# Changing a nanobody against a viral minor tail protein

The binder covers a patch of strands, loops and helix on a viral minor tail protein, where aromatic side chains lie among polar and charged ones.

Target sequence: MSVSINIGHTPNYATVYVGSLRLEFSYQTVIAFYGPDDSAVSVNAWGPTTGKHLNRVDGGDKANRVERDEFTRRLDAQLSKIGLS

Starting nanobody: QVQLVESGGGLVQAGDSLRVSCAGSGFTFSMASLGWFRQAPGKEREFVASIYNKRNINYADSVRGRFTISRDNAESMMYLQMNSLKPEDTAVYYCAAARWPPDDVEDPSEYHYWGQGTQVTVSS

Computed backbone of the complex, before any changes:
Amino acid sequence: MSVSINIGHTPNYATVYVGSLRLEFSYQTVIAFYGPDDSAVSVNAWGPTTGKHLNRVDGGDKANRVERDEFTRRLDAQLSKIGLS
Amino acid sequence: QVQLVESGGGLVQAGDSLRVSCAGSGFTFSMASLGWFRQAPGKEREFVASIYNKRNINYADSVRGRFTISRDNAESMMYLQMNSLKPEDTAVYYCAAARWPPDDVEDPSEYHYWGQGTQVTVSS
Repeated sequence: MSVSINIGHTPNYATVYVGSLRLEFSYQTVIAFYGPDDSAVSVNAWGPTTGKHLNRVDGGDKANRVERDEFTRRLDAQLSKIGLS
Repeated sequence: QVQLVESGGGLVQAGDSLRVSCAGSGFTFSMASLGWFRQAPGKEREFVASIYNKRNINYADSVRGRFTISRDNAESMMYLQMNSLKPEDTAVYYCAAARWPPDDVEDPSEYHYWGQGTQVTVSS
């Protein structure tokens, strides 16, 4: 399983690839994931900087964002499918 | 299983308009980055247009101002409106999807799924 990290020009924002899964980090927190079976973007439970990171992810489509408990459950399911949880 | 199916190709005259469509299934369409590529005989497949969301739409220089890409996530459809068609637009047009936004939208290797293509022929 390969793991790679892309740290671009956006401060405190990183993209991590783990096998077939792509994760978007704001600081140390996953705010979006793209998996083979499921993908989601979290609601903003933090501040304006994470809000800008989230807007970069989905263009500001807040209506389709997922509450943190559900987001975490679905992320954990994707991680389990690739052997990481 | 993932499917991308193009339709709407045909034979038109220079100056005409044509709309090609792509239906997607078997993946999370609303979060995919979508693209149109084209390939003329004897040439490499080339980028035409891409769309992730309303803030991330890209066009090849050769089609900018003439072609418009759009998507309908509710119907899992992507479209390419081609206006002011020229003979050099003659090609097979391919629908492509990436499960996440590519770093280089013009690089075909960043797209995970491909359709079979639809022929567009523009006569002078």

Numbering is sequential along each chain, not by antibody convention. Initially, the binder's CDR1 loop meets the target's Tyr34 and Ser39 to Val41, CDR2 reaches Tyr34, Val57 and Gly59, and CDR3 touches Tyr17, Ser20, Arg22 and Tyr34.

All structures and outcomes here are computed, with no experimental confirmation. Each trial alters the working design, the best so far, and only improvements carry forward.

## W100F + D103Y

Q: How does W100F + D103Y stack up against the starting design?

A: Behind it in predicted binding. In CDR3, Trp100 lies against the target's Tyr17, Ser20, Arg22 and Tyr34, while Asp103 grazes Asn6 and Tyr17. The variant cannot be placed reliably, and neither change can be blamed alone.

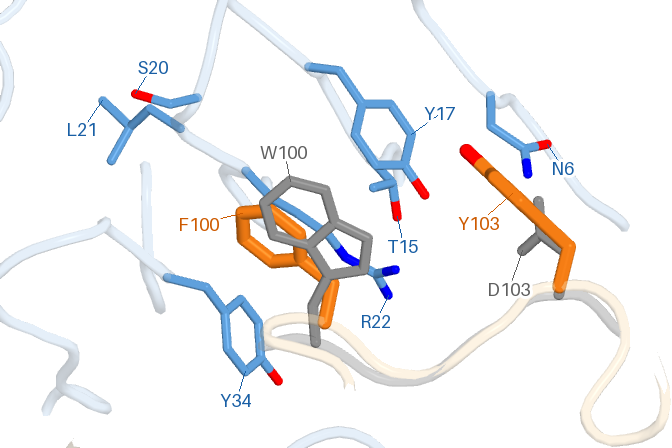
W100F + D103Y overlaid on the earlier pose, with old side chains gray, new ones orange, and target residues including Tyr17 and Tyr34 blue. Throughout, dashed lines are the polar contacts of just the one model drawn; the description keeps to bonds found in a majority of the models.

## S30F

Q: True or false: S30F would outperform the working design.

A: True, by prediction, and it is kept. Ser30 in CDR1 has no lasting contact, whereas phenylalanine reaches the target's Asn64, probably covering surface that serine cannot. The binder's Thr28 also gains contact with Ser39, and Arg99 hydrogen-bonds to the Gly35 backbone.

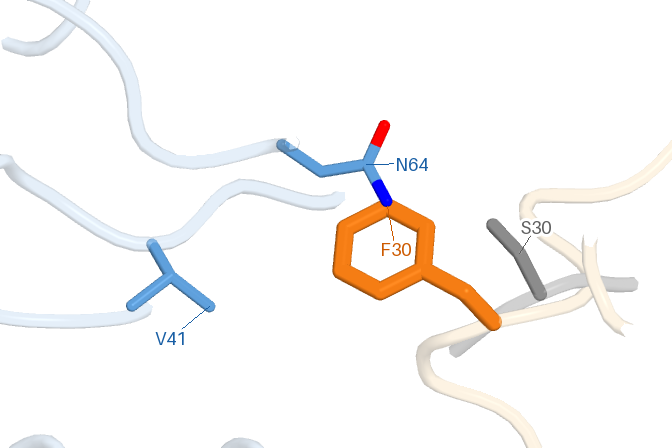
S30F with the target's Val41 and Asn64.

## T28N

Q: After T28N, how well does the nanobody bind?

A: Far less well, the model predicts. Asparagine keeps this CDR1 position against the target's Ser39 and adds a hydrogen bond to its backbone, while the binder's Tyr52 stops packing against Val57. These contacts do not explain so large a drop.

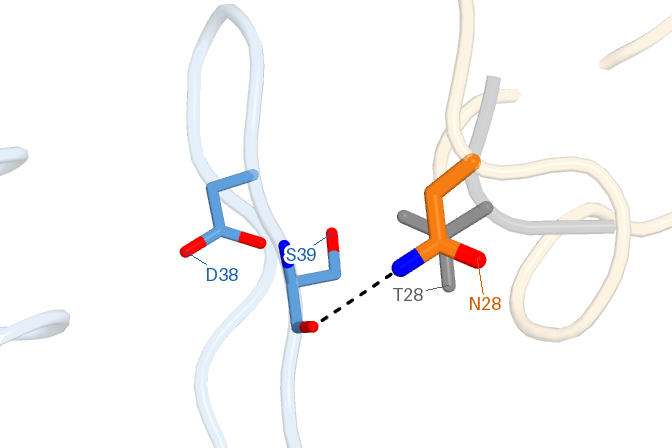
T28N with the target's Asp38 and Ser39.

## Y52W

Q: Does Y52W weaken the interaction?

A: Yes, the modelled interaction weakens. Tyr52 in CDR2 hydrogen-bonds to the target's Tyr34 and Val57 backbone and rests against Val57. Tryptophan only brushes Arg56 and Val57, so its larger ring may fit poorly.

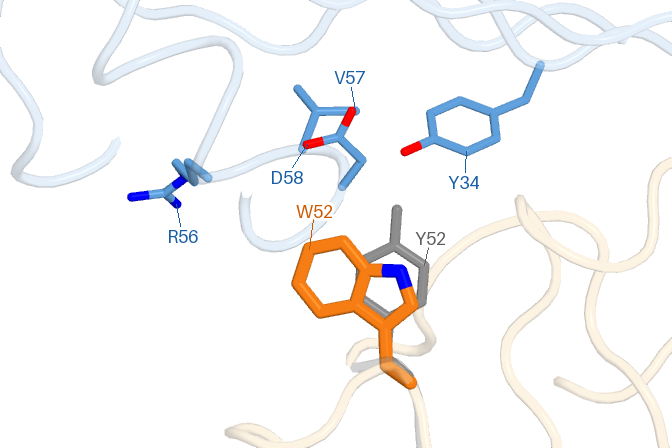
Y52W with the target's Tyr34, Arg56 and Val57.

## Y52L + W100V

Q: Is Y52L + W100V an upgrade?

A: No, it is a predicted downgrade. Leu52 loses tyrosine's contacts, and Val100 retains only the target's Arg22. Elsewhere, CDR2 gains contacts along Val57 to Gly59, while the binder's Thr28 and Arg99 release Ser39 and Gly35. Lost aromatic surface may matter, but the changes are not separated.

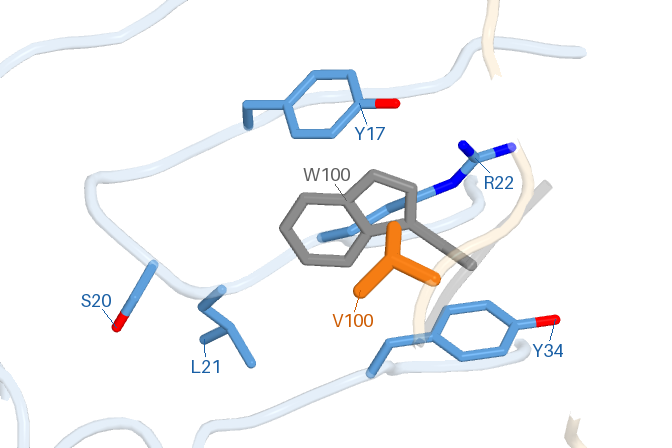
W100V with the target's Tyr17, Arg22 and Tyr34.

## W100Y

Q: Imagine the working design with only W100Y changed. How would its affinity compare?

A: Lower affinity is expected. Tyrosine still meets the target's Tyr17, Arg22 and Tyr34 but misses Ser20, and the binder's Tyr52 stops packing against Val57. Tryptophan's double ring seems to span this patch better.

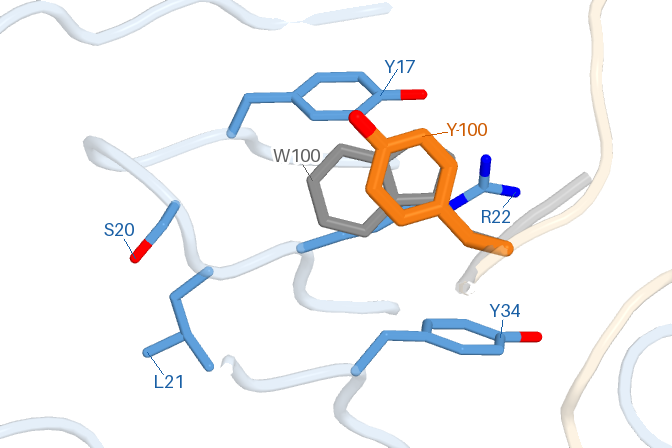
W100Y with the target's Tyr17, Ser20, Arg22 and Tyr34.

## D103G

Q: How does D103G stack up on binding?

A: It falls behind in the prediction. Aspartate only skims the target's Asn6 and Tyr17, and glycine makes no stable contact. So small a loss explains little, though glycine might loosen CDR3.

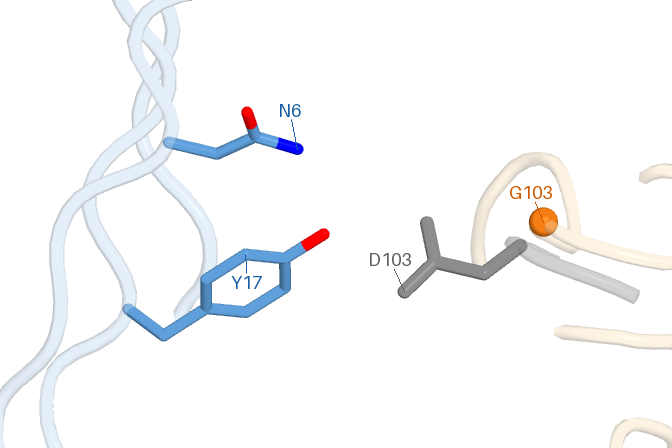
D103G with the target's Asn6 and Tyr17.

## N53R

Q: True or false: N53R would bind better than the working design.

A: True in the model, and it carries forward. Asn53 in CDR2 touches the target's Gly59; arginine instead lies along Asp58 and forms a salt bridge with Asp61. A long, positive side chain plausibly suits this acidic pair. The binder's Thr28 gains hydrogen bonds to Asp38 and the Ser39 backbone, Tyr52 leaves Val57, and Arg99 trades its Gly35 bond for packing against Ser20.

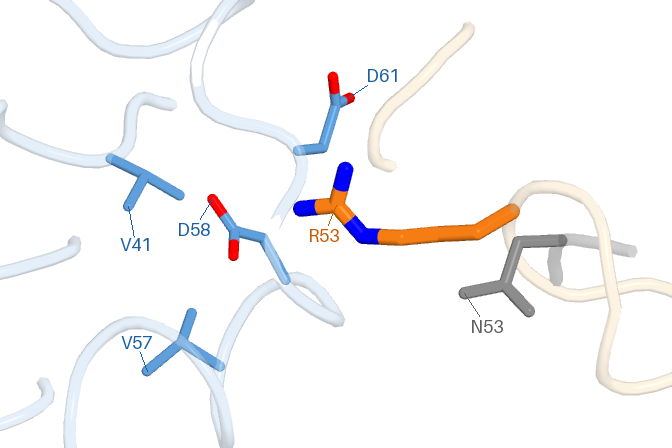
N53R, with the old binder overlaid on the new pose, near the target's Asp58 and Asp61.

## Y52K

Q: After Y52K, how well does the nanobody bind?

A: Better than before, by prediction, so it stays. Tyrosine's remaining hydrogen bond to the target's Tyr34 disappears and lysine holds no regular contact, but the binder's Lys54 now meets Asp58. The benefit may be indirect, through loop shape or added positive charge near the acidic patch.

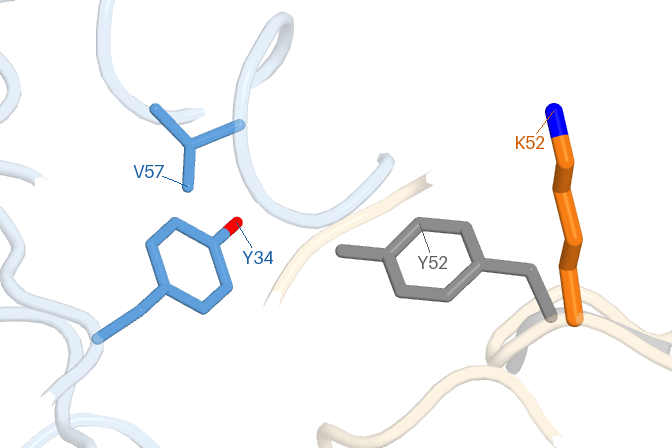
Y52K with the target's Tyr34 and Val57.

## T28A + R53K

Q: Does T28A + R53K weaken the interaction?

A: Yes, the prediction is much weaker, with no dependable pose. Alanine cannot make Thr28's side-chain hydrogen bonds around the target's Asp38 and Ser39, and lysine may not reproduce Arg53's bridge to Asp61. Either could be responsible.

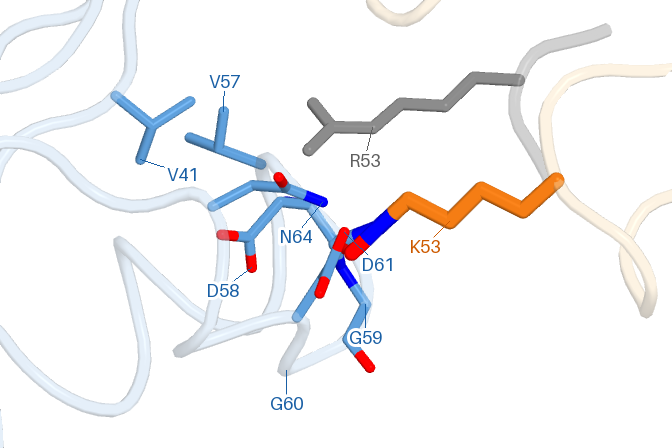
R53K with the target's Asp58 and Asp61.

## F30I

Q: Is F30I an upgrade?

A: No, it is a large computed downgrade. Phenylalanine rests on the target's Asn64, whereas isoleucine hardly reaches Asn64 or Asp61, and the binder's Lys54 loses Asp58. A short, branched side chain seems a poor substitute for the flat ring.

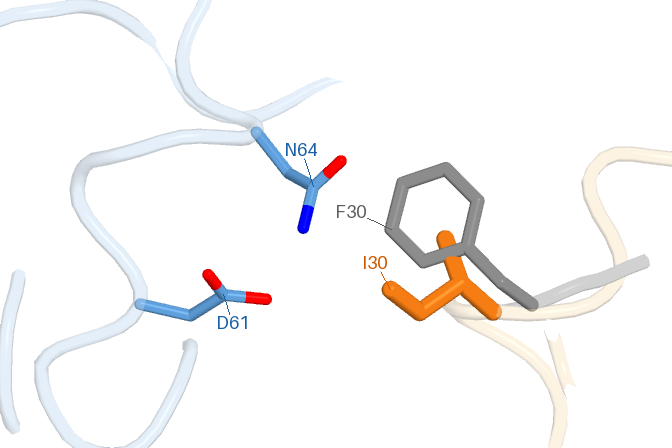
F30I with the target's Asp61 and Asn64.

## T28I + P101Y

Q: Imagine the working design with T28I + P101Y. How would its affinity compare?

A: Predicted affinity is far lower, and the placement is uncertain. Isoleucine lacks Thr28's hydroxyl, while tyrosine replaces a rigid CDR3 proline that sits against the target's Tyr34. Lost hydrogen bonds, altered loop shape or both could contribute.

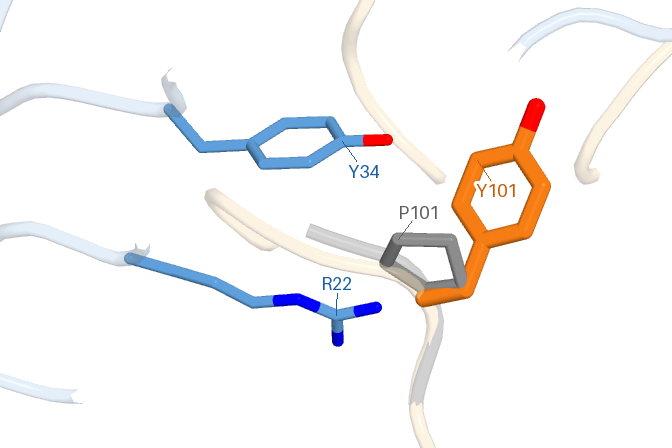
P101Y overlaid on the earlier pose, with the target's Arg22 and Tyr34.

## G26N + R99Y

Q: How does G26N + R99Y stack up on binding?

A: Far ahead in the prediction, and both changes are kept. Position 26 in CDR1 just grazes the target's Asp37 either way. In CDR3, Tyr99 preserves arginine's Ser20 backbone bond and packing against Ser20 and Pro36, adding Tyr34 and Gly35. The binder's Pro101 gains packing and a backbone bond with Arg22, and Tyr113 meets Pro36. The contacts point toward Tyr99, though neither change is tested alone.

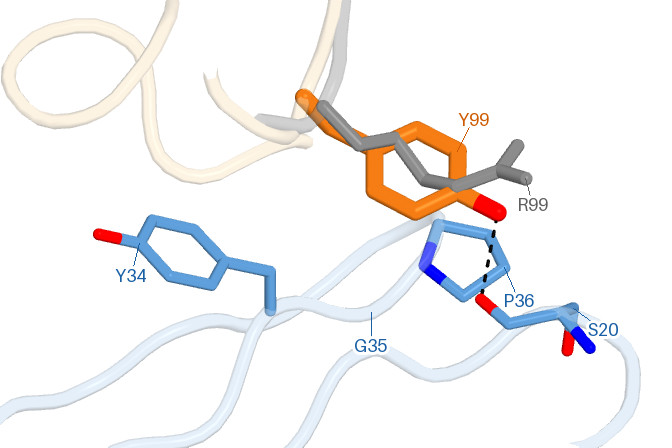
R99Y with the target's Ser20, Tyr34, Gly35 and Pro36.

## Y99E

Q: True or false: Y99E would outperform the working design.

A: False, it is predicted to bind far worse, and no trustworthy pose emerges. Glutamate removes the ring covering the target's Tyr34 to Pro36, and its charge may be unwelcome near Asp37.

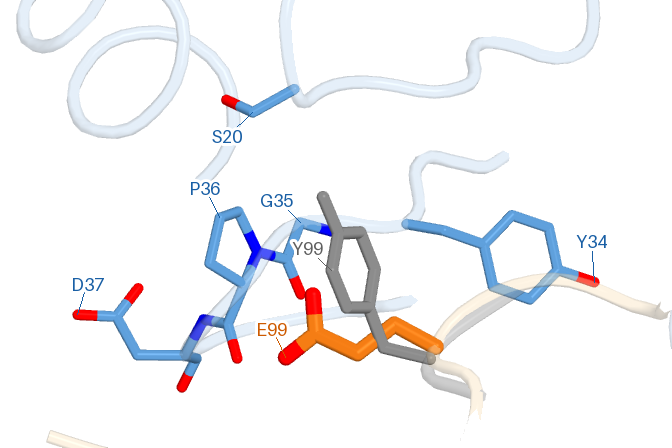
Y99E overlaid on the earlier pose, with the target's Ser20, Pro36 and Asp37.

## R53N

Q: After R53N, how well does the nanobody bind?

A: Less well, according to the model. Restoring asparagine forfeits the contact with the target's Asp58 and the bridge to Asp61, supporting the case for arginine's reach and charge. The binder's Thr28 also loses its Asp38 bond, and Lys54 leaves Asp58.

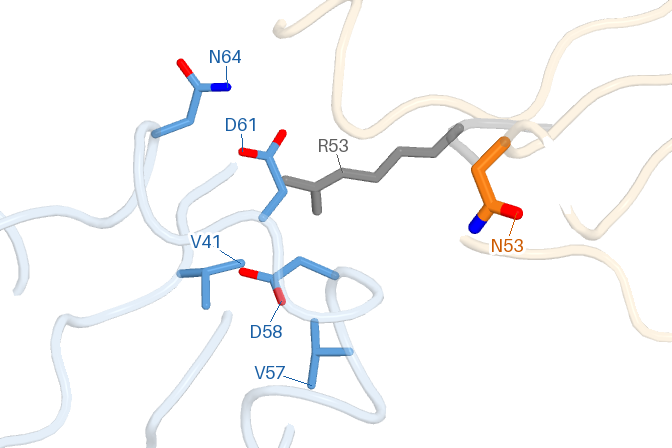
R53N with the target's Asp58 and Asp61.

## F30P

Q: Does F30P weaken the interaction?

A: Yes, sharply in the prediction, which settles on no reliable pose. Proline removes the ring that meets the target's Asn64 and may also distort CDR1.

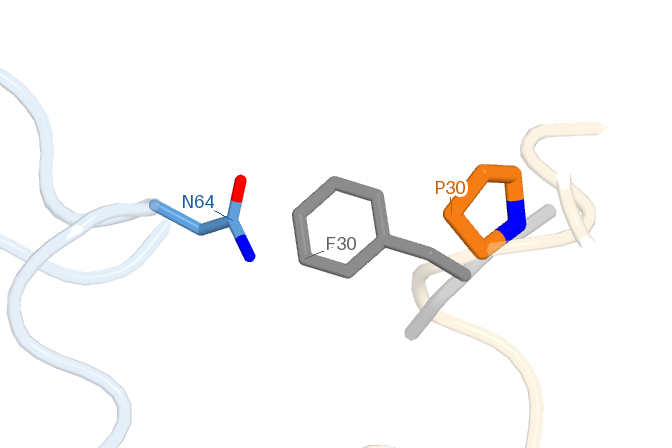
F30P with the target's Asn64.

## Y99F

Q: Is Y99F an upgrade?

A: No, it is a steep predicted downgrade. Phenylalanine keeps the target's Gly35 and Pro36 but loses Tyr34 and Ser20, hydrogen bond included. The binder's Thr28 loses its Asp38 bond, and Trp100 and Pro101 stop packing against Ser20 and Arg22, respectively. Only a hydroxyl is removed, suggesting that it helps seat CDR3.

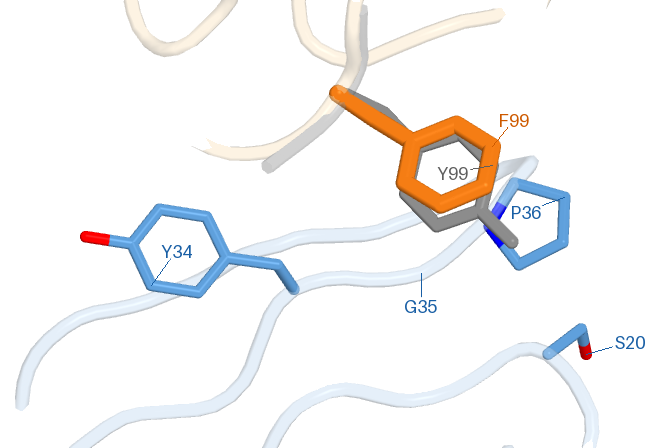
Y99F with the target's Ser20, Tyr34, Gly35 and Pro36.

## Y113R

Q: Imagine the working design with only Y113R changed. How would its affinity compare?

A: Much lower affinity is expected. Tyr113 in CDR3 rests on the target's Pro36 and hydrogen-bonds to its backbone, while arginine finds no lasting partner. The binder's Tyr99 also loses Ser20, and Thr28 its Asp38 bond. Aromatic rings often pack well against proline, and this one may steady its neighbors.

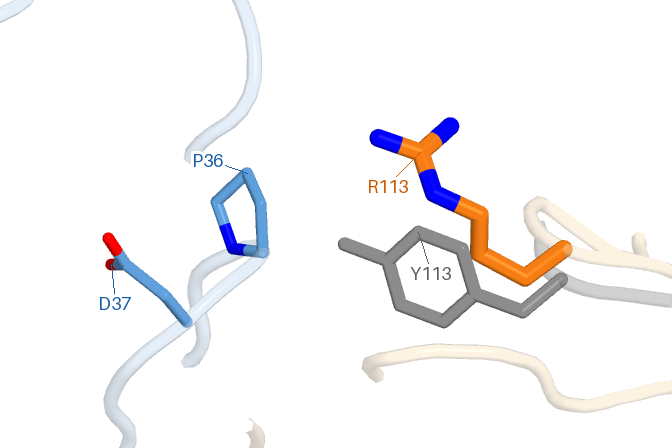
Y113R with the target's Pro36 and Asp37.

## G26N + S30F + Y52K + N53R + R99Y

The best design carries these five changes. Its predicted binding is far better than the start's, with a confidently modelled interface.

Final nanobody: QVQLVESGGGLVQAGDSLRVSCAGSNFTFFMASLGWFRQAPGKEREFVASIKRKRNINYADSVRGRFTISRDNAESMMYLQMNSLKPEDTAVYYCAAAYWPPDDVEDPSEYHYWGQGTQVTVSS

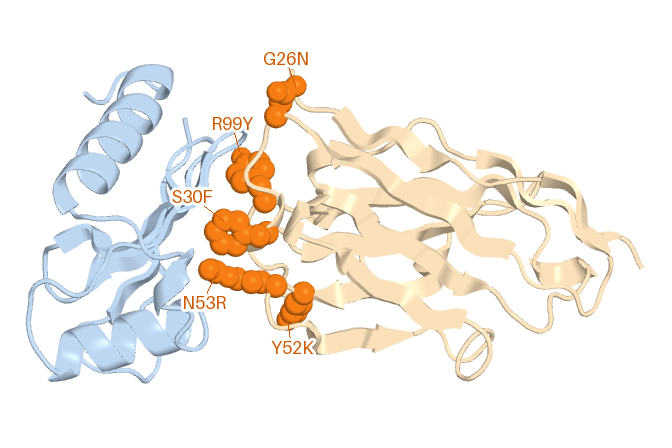
The final complex, target pale blue and binder pale orange, with side chains that differ from the start as orange spheres.

What does this target want? The predictions favor an aromatic CDR3: Tyr99 linking the target's Ser20 to Tyr34 through Pro36, Trp100 spanning Tyr17, Ser20 to Arg22 and Tyr34, and Tyr113 against Pro36. The binder's Pro101 adds contact with Arg22 and Tyr34.

In CDR1, they favor Thr28 hydrogen-bonding to the target's Asp38 and Ser39 and Phe30 against Asn64, with the untested Met31 touching Tyr34, Ser39 and Ala40. In CDR2, they favor positive charge, with Arg53 bridging to the target's Asp61, Lys54 beside Asp58, and Lys52 apparently helping indirectly.

They disfavor shrinking the rings at binder positions 30 and 100, removing Tyr99's hydroxyl, or placing asparagine at 28 or 53, tryptophan at 52, glutamate at 99, glycine at 103 or arginine at 113.